Mutations in an antibody Fv directed at NLP/P60 from Chlorobium

The target was the Chlorobium protein NLP/P60, possibly a single domain of it: MQKFFVHVTQYFGTRYRSGGQTPAGFDCSGFVRFMFSKVFNMELPRSSREMAAIGNKIAKNELQPGDLVFFQTSGSRINHVGIFIGNDTFVHSSLTKGITEDQLKQNYYEKRFAGAVRLFDAYSGIKQKSAEIDSEPS

The starting binder was an antibody Fv, comprising heavy and light variable domains: VH: QVQLVESGPGLVQPSQSLSITCTVSGFSLSQALIHWVRQSPGKGLEWLGVISPTISTYYNAAFISRLSITKDNSKSQVFFKMNSLQPNDTAVYYCDRKGNGGPGRDYWGQGTLVTVSA VL: DVLMTQSPLSLPVSLGDQASISCRSSQTELDNFNFTFFEWYLQKPGQSPKLLIYKVSNLKYGVPDRFSGSGSGTDFTLKISRVEAEDLGVYYCFQILDSRLTFGGGTKLEIK

Backbone model:
Amino acid sequence: MQKFFVHVTQYFGTRYRSGGQTPAGFDCSGFVRFMFSKVFNMELPRSSREMAAIGNKIAKNELQPGDLVFFQTSGSRINHVGIFIGNDTFVHSSLTKGITEDQLKQNYYEKRFAGAVRLFDAYSGIKQKSAEIDSEPS
Amino acid sequence: QVQLVESGPGLVQPSQSLSITCTVSGFSLSQALIHWVRQSPGKGLEWLGVISPTISTYYNAAFISRLSITKDNSKSQVFFKMNSLQPNDTAVYYCDRKGNGGPGRDYWGQGTLVTVSA
Amino acid sequence: DVLMTQSPLSLPVSLGDQASISCRSSQTELDNFNFTFFEWYLQKPGQSPKLLIYKVSNLKYGVPDRFSGSGSGTDFTLKISRVEAEDLGVYYCFQILDSRLTFGGGTKLEIK
Repeated sequence: MQKFFVHVTQYFGTRYRSGGQTPAGFDCSGFVRFMFSKVFNMELPRSSREMAAIGNKIAKNELQPGDLVFFQTSGSRINHVGIFIGNDTFVHSSLTKGITEDQLKQNYYEKRFAGAVRLFDAYSGIKQKSAEIDSEPS
Repeated sequence: QVQLVESGPGLVQPSQSLSITCTVSGFSLSQALIHWVRQSPGKGLEWLGVISPTISTYYNAAFISRLSITKDNSKSQVFFKMNSLQPNDTAVYYCDRKGNGGPGRDYWGQGTLVTVSA
Repeated sequence: DVLMTQSPLSLPVSLGDQASISCRSSQTELDNFNFTFFEWYLQKPGQSPKLLIYKVSNLKYGVPDRFSGSGSGTDFTLKISRVEAEDLGVYYCFQILDSRLTFGGGTKLEIK
């Protein structure tokens, strides 16, 4: 997690860009995919919905740093993802703020929370699925 | 206008602790990263650590055993504490803002000289 | 340990000369997307360092186009096409490498 946090400090404020997967601009799942590839050497699926389907489901009160957190920001489908970093806080590519920290108990995110997964216990399974590509943006 | 101002003791005795306050204005600490850097004749610029908007900290491994960075968002202050100072810790200490708004938003304080007696 | 080595340590020039400053790291950064966060700073006498170039080659607002940055892997270069008096001072490179935020040792640009 410390390596992850060091890298986040360099990308902080990078603008949201639909379809973006690099520090030139990120969408929500593009950022998560980039960070897991860069920091953890893990290849994740492209879309937030596919990410939500892998790994072990985690209850909100059992979150640990590195867990993925998912949201429904429009409609009833998962369309946003972030990385939990502890202390009620997650890192994500925000449409309005770019790469930033936000809190799960913040009214906007509390109302839109749609689940969480833990990937490390399912790492070998993720490797077997890392070739799948989904262009669904977040 | 974005401004950062370091306030420190100037002189520290060997083996004592250093405390520096970085007071910021023109932006909210709840939306910014604050880095600490020092500059000495012997080692040039050294990155020391960073505190996030939410009080998460990361330290240079060479300093982690004696460095603590904290803050109070409501007072717009970041607190730097380093223990067990020695003469080679004599340097100008800076706080600087990185993050939020991209690479064109890098702001440094003027620095505060800290001298550790021989 | 990750080291950032700048050369030369001192670069004497005449006004109007071209100048070239190199920065080399002891390790290659992993970059799965071919993207490098690499920066150049200028510190004029009596001042704090100021950002000149970010993401290898992008000029900060107000930096004259006589400055340019380039490089990849372990080797990065700052160039000044025509040195002016306001360009004098100490130049530092900076990057994340192996989870460390590291500055180079500095290059002093000064008049012959």

Binder residues carry the prefix H: or L: for the heavy or light chain, and residues without a prefix belong to the target. Numbering is sequential along each chain and follows no antibody scheme. Every structure and every statement about binding here came from computation, and none was measured.

The modelled site centred on the target's N-terminal helix, from Gln2 to Tyr11, and the loop residue Phe12 just after it. From the heavy chain, H:Tyr58 lay against Gln2, Phe5 and Val6, while H:Leu33, H:Pro53 and H:Asn100 gathered around Phe12. H:Ser52 and H:Thr54 hydrogen-bonded to Glu101 on a nearby strand. The light chain met the helix through L:Leu101, L:Ser99, L:Ile96 and L:Phe37, and its CDR-L1 also reached the loop at Thr22 and Pro23 and the helical residues Phe34 and Ser37. Each mutant was made from, and compared with, the best design so far, called the template.

(1) H:S56N + L:T36E left predicted binding about unchanged. In CDR-H2, H:Ser56 had rested against Phe5, whereas the longer asparagine hydrogen-bonded to Asn87. In CDR-L1, L:Glu36 bonded to Tyr11, where threonine had had no steady partner. The pose shifted, however, and packing against Thr9, Thr89 and Pro23 was lost elsewhere, which may have offset the new bonds. The starting design remained the template.

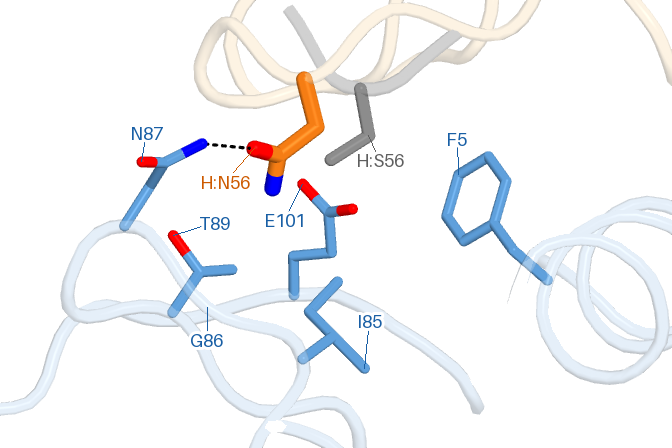
H:S56N near Phe5, Asn87 and Glu101, with the old side chain in gray, the new one in orange and target residues in blue. Each close-up shows one of several predicted models, with close polar atoms joined by dashes; the text follows the consensus of the predictions, so the two can differ.

(2) L:F35H + L:F94L produced neither a clear predicted gain nor a loss, and was not kept. Histidine gave up the contact of L:Phe35 in CDR-L1 with Pro23, and leucine gave up the marginal contact of L:Phe94 in CDR-L3 with Gln10. The binder moved and also shed heavy-chain contacts with Gln2, Thr9 and Thr89. The contacts did not explain why this cost so little.

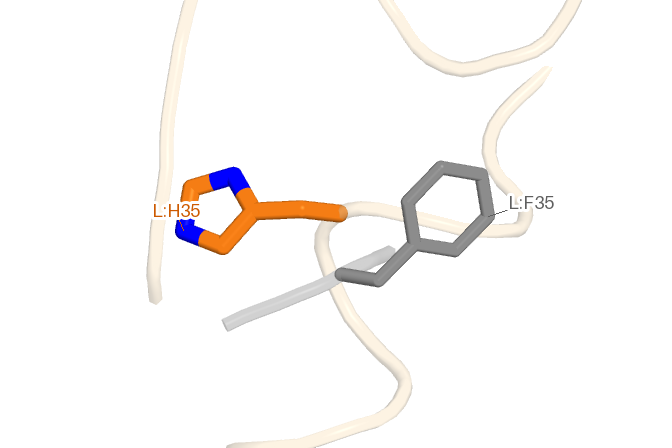
L:F35H, with the old binder laid onto the new pose and no target residue near enough to draw.

(3) H:S52T + L:F35I caused a large predicted loss and was discarded. In the template, H:Ser52 bonded to Glu101 and L:Phe35 lay against Pro23, but the mutant could not be placed reliably on the target. Both new side chains branch next to the backbone. Threonine may have disturbed the geometry of the hydrogen bond, or isoleucine may have substituted poorly for a flat ring beside proline.

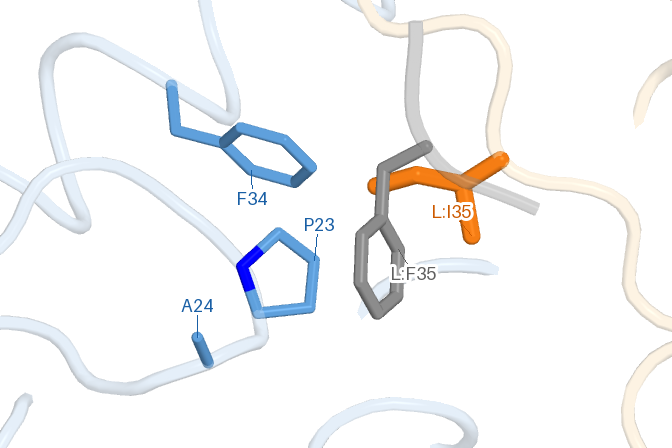
L:F35I with Pro23, Ala24 and Phe34 of the target.

(4) H:P53L + L:F37L gave a predicted gain and became the template. Each leucine kept its predecessor's partners: Phe12 for H:Leu53 in CDR-H2, and Gln10 and Tyr11 for L:Leu37 in CDR-L1. The backbone of H:Tyr59 gained a hydrogen bond to Gln2, while H:Tyr58 and H:Thr54 lost some packing. Replacing proline may have relaxed CDR-H2 while preserving a nonpolar surface for Phe12, although the contributions of the two mutations were not separated.

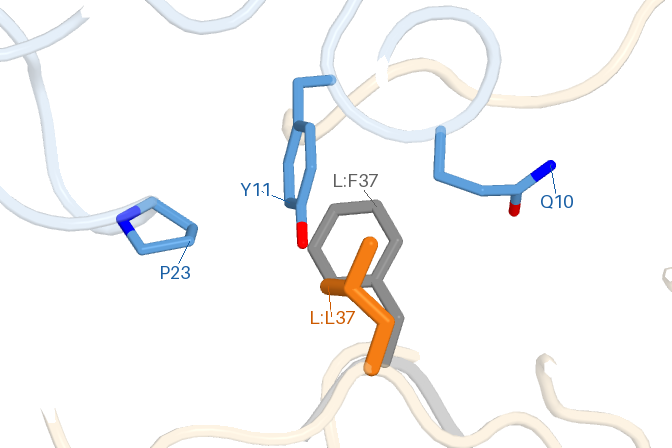
L:F37L with Gln10, Tyr11 and Pro23 of the target.

(5) A large predicted loss followed H:H35Q + L:L101N, so the template stood. L:Leu101 in CDR-L3 had packed against Val6 and Gln10, and H:His35 in CDR-H1 had only grazed Thr9 and Gln10. No dependable pose emerged for the mutant. A small polar amide would be a poor partner for the nonpolar Val6, but the heavy-chain mutation could also have contributed.

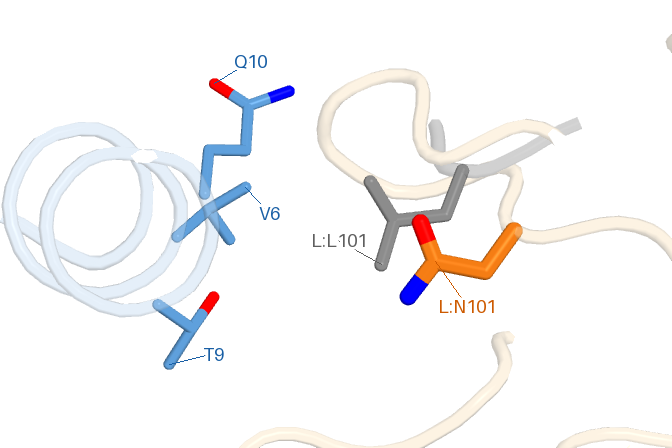
L:L101N beside Val6, Thr9 and Gln10 of the target.

(6) With H:N100K + L:F33I, predicted binding stayed about level, and neither mutation was retained. H:Asn100 in CDR-H3 had skimmed the stretch from Gln10 to Thr14, and lysine found no lasting contact. In CDR-L1, isoleucine kept the contact of L:Phe33 with Phe34 but no longer reached Gln21 or Thr22. H:Tyr58 regained Gln2 as the pose shifted. A smaller hydrophobic residue thus appeared tolerable opposite Phe34.

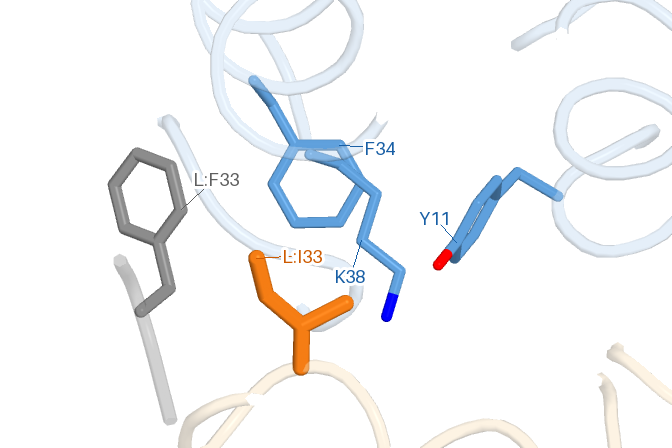
L:F33I near Tyr11, Phe34 and Lys38, with the old binder laid onto the new pose.

(7) H:H35R + L:E29K resulted in a predicted loss and was set aside. H:His35 had lightly touched Thr9 and Gln10, as L:Glu29 in CDR-L1 had His7 and Lys38. Neither replacement held a steady contact in the shifted pose, although H:Asn100 now met Gly13. Reversing the charge near Lys38 may have removed a weak attraction, and arginine may have been too long for the space histidine had occupied.

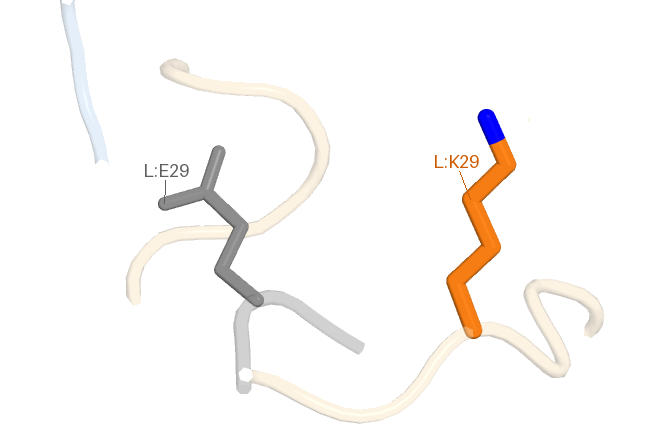
L:E29K, with the old binder laid onto the new pose and no target residue within drawing range.

(8) H:G101D + L:L101M brought a large predicted loss and was dropped. H:Gly101 in CDR-H3 had sat just within reach of Phe12 and Thr14, and L:Leu101 had covered Val6 and Gln10. The mutant's placement was too uncertain to assign contacts. Because methionine is also hydrophobic, polarity beside Val6 could not explain this result. Its different shape, or the bulk and charge added in place of glycine, might have been responsible.

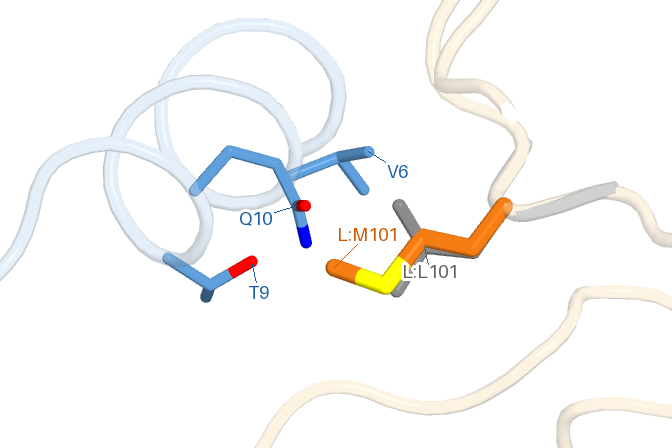
L:L101M near Val6, Thr9 and Gln10, with the mutant laid onto the earlier design's pose.

(9) For L:F35V + L:L101D, the predicted loss was large, and the template was unchanged. The original residues had packed against Pro23 and against Val6 and Gln10, respectively, and the mutant yielded no trustworthy pose. Burying a carboxylate beside Val6 would be expected to be costly, and valine offered Pro23 less surface than a ring. Either effect could have dominated.

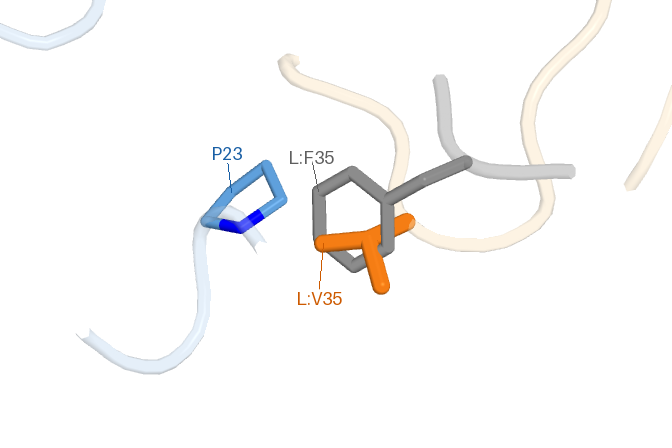
L:F35V beside Pro23 of the target.

(10) H:S56N + L:I96L produced a predicted gain, and both mutations entered the template. H:Ser56 had been in only glancing contact with Ile85 and Glu101, whereas asparagine packed against Ile85 and hydrogen-bonded to Asn87. L:Leu96 in CDR-L3 kept the contacts of isoleucine with Val6, His7 and Gln10. The pose shifted, bringing H:Ile55 against Asn87 and removing the packing of H:Thr54 on Glu101 and of L:Leu101 on Gln10. The Asn87 bond had also formed in mutant 1 without a net benefit, so the accompanying mutation or the altered template probably mattered.

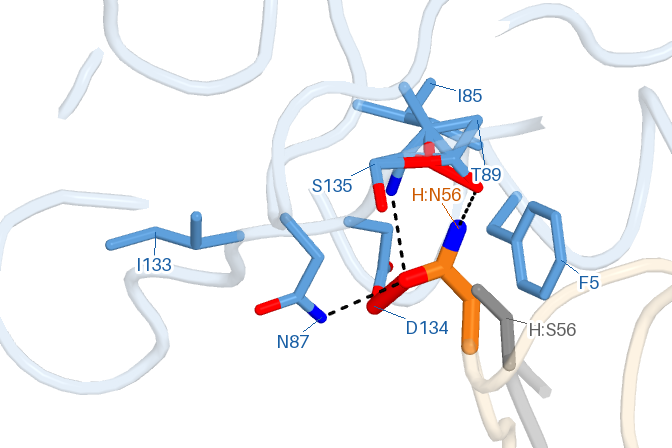
H:S56N among target residues including Phe5, Ile85, Asn87 and Thr89.

(11) H:Y58M + L:L96S led to a large predicted loss and was not carried forward. H:Tyr58 in CDR-H2 had covered Gln2 and Phe5, and L:Leu96 had covered Val6, His7 and Gln10. No reliable complex was obtained. Removing an aromatic ring and shrinking a leucine to a polar serine probably stripped packing from the N-terminal helix on both the heavy and light sides.

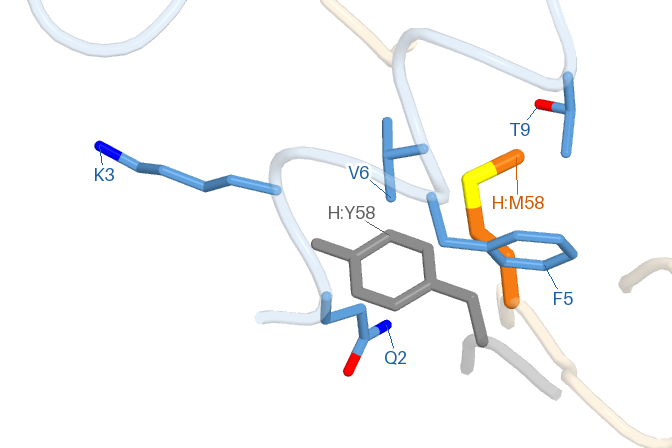
H:Y58M with Gln2, Lys3, Phe5, Val6 and Thr9 of the target.

(12) H:N56D + H:N100I showed a large predicted loss, leaving the template in place. Aspartate kept the hydrogen bond to Asn87, but lost the Ile85 contact and put a negative charge close to Glu101. In the shifted pose, H:Ile100 packed against Gln10 and Tyr11, where asparagine had merely brushed Phe12 and Gly13. Repulsion between the carboxylates was the likeliest explanation, although a cost from isoleucine was not excluded.

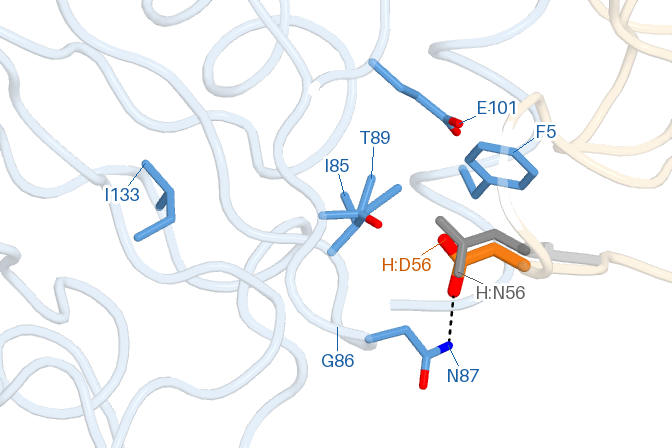
H:N56D among target residues including Ile85, Gly86, Asn87 and Glu101.

(13) A predicted gain came from H:T54N + L:L101Y, which became the template. In CDR-H2, H:Asn54 kept the backbone hydrogen bond to Glu101 and exchanged the side-chain bond to that residue for one to Thr89. L:Leu101 had packed only against Val6. Tyrosine retained that contact, extended to Gln10, and hydrogen-bonded to Thr9 and the Gln10 backbone. Nearby, H:Trp47 met Val6, and H:Tyr58 traded Phe5 for Lys3. Unlike asparagine, methionine or aspartate, tyrosine combined a broad nonpolar face with a polar tip, which plausibly suited this mixed surface, though neither mutation was tested alone.

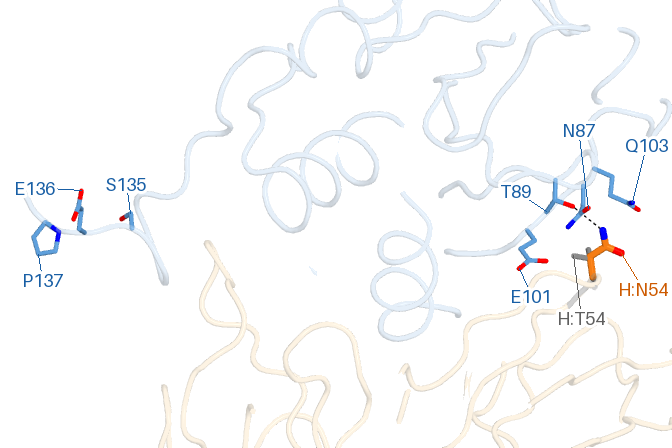
H:T54N among target residues including Asn87, Thr89, Glu101 and Gln103.

(14) H:N100T + L:L37N made little difference to predicted binding and was not adopted. Threonine packed against Phe12, where H:Asn100 had only grazed Gly13. L:Asn37 replaced the packing of leucine against Gln10 and Tyr11 with a hydrogen bond to the Gln10 backbone. H:Tyr58 moved from Lys3 to Phe5 and Thr9, and H:Ser52 lost Phe5. These exchanges appeared roughly to cancel.

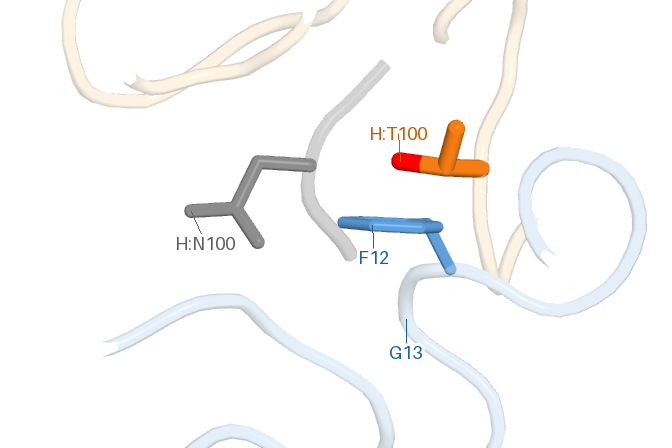
H:N100T near Phe12 and Gly13, with the old binder laid onto the new pose.

(15) H:Y58R + L:F35L incurred a large predicted loss, and the template was retained. Arginine kept the contacts of tyrosine with Gln2, Lys3 and Val6 and added a bond to the Gln2 backbone. L:Leu35 touched Pro23 and Phe34, whereas phenylalanine had spanned Thr22, Pro23 and Ala24. The contacts alone did not account for so large an effect. A positive charge near Lys3, or the removal of either aromatic ring, may have contributed.

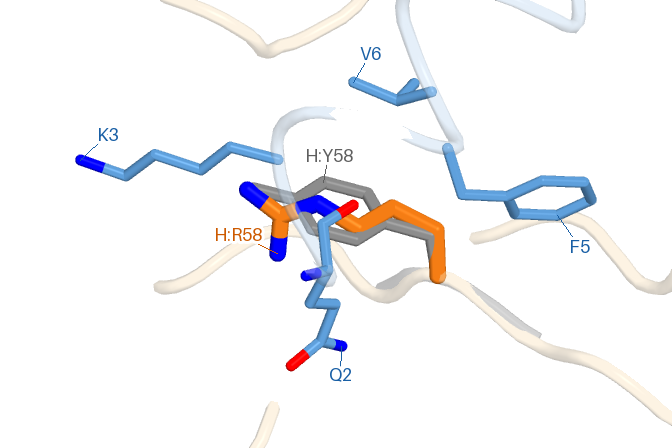
H:Y58R with Gln2, Lys3, Phe5 and Val6 of the target.

(16) H:T57A + L:F33Y yielded a predicted gain and was kept. L:Tyr33 packed against Thr22 and Phe34 as phenylalanine had, and H:Ala57 in CDR-H2 grazed Gln2 where threonine had grazed Phe5. As the pose shifted, H:Tyr58 left Lys3 and Val6 for Phe5, which H:Ser52 no longer touched. Gln2 gained a bond to the H:Tyr59 backbone and a contact with the framework residue H:Ile64. Since the mutated residues changed their own contacts little, the benefit may have been indirect.

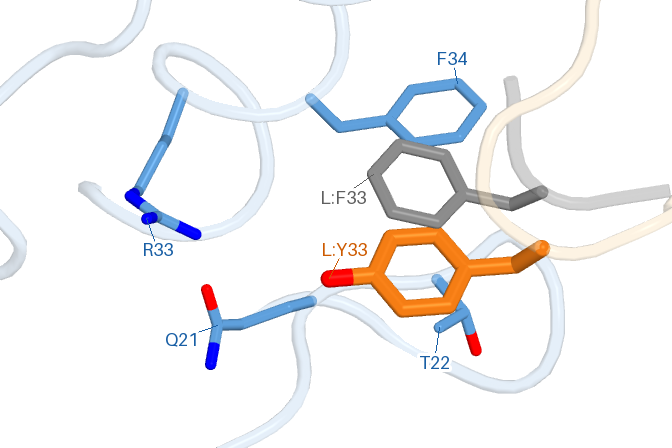
L:F33Y with Gln21, Thr22, Arg33 and Phe34 of the target.

Mutant 16 was the best design overall, with a confidently modelled interface and a large predicted gain over the start. It carried H:P53L + H:T54N + H:S56N + H:T57A + L:F33Y + L:F37L + L:I96L + L:L101Y.

Its sequence was: VH: QVQLVESGPGLVQPSQSLSITCTVSGFSLSQALIHWVRQSPGKGLEWLGVISLNINAYYNAAFISRLSITKDNSKSQVFFKMNSLQPNDTAVYYCDRKGNGGPGRDYWGQGTLVTVSA VL: DVLMTQSPLSLPVSLGDQASISCRSSQTELDNYNFTLFEWYLQKPGQSPKLLIYKVSNLKYGVPDRFSGSGSGTDFTLKISRVEAEDLGVYYCFQLLDSRYTFGGGTKLEIK

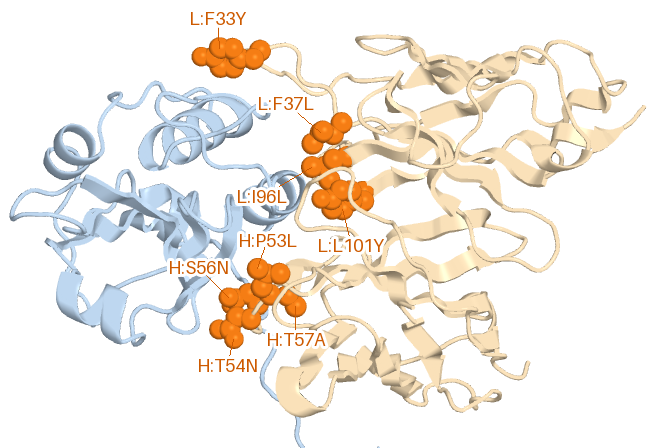
The whole final complex, with the target in pale blue, the binder in pale orange and side chains that differ from the start as orange spheres.

Because all mutations came in pairs, preferences at single positions remained inferences. Along the N-terminal helix, the predictions favored substantial nonpolar or aromatic side chains: L:Tyr101 for both packing and hydrogen bonding across Val6, Thr9 and Gln10, L:Leu96 against His7 and Gln10, and H:Tyr58 against Phe5 and Thr9. H:Leu33 and H:Leu53 supplied hydrophobic cover for Phe12. Toward Asn87, Thr89 and Glu101, they favored the neutral hydrogen-bonding residues H:Asn56, H:Asn54 and H:Ser52. Around Thr22, Pro23 and Phe34, they favored rings at L:33 and L:35, although L:33 also tolerated isoleucine, and L:37 and H:100 accepted some variety.

The substitutions to avoid, on these predictions, were an acid at H:56 near Glu101, aliphatic residues at L:35, serine at L:96, and asparagine, aspartate or methionine at L:101. Every replacement tried for H:His35, H:Ser52, H:Tyr58, H:Gly101 or L:Glu29 also accompanied a predicted loss. Overall, the predictions favored a binder that covered the helix with leucines and aromatic rings and met the adjoining strands with uncharged polar groups.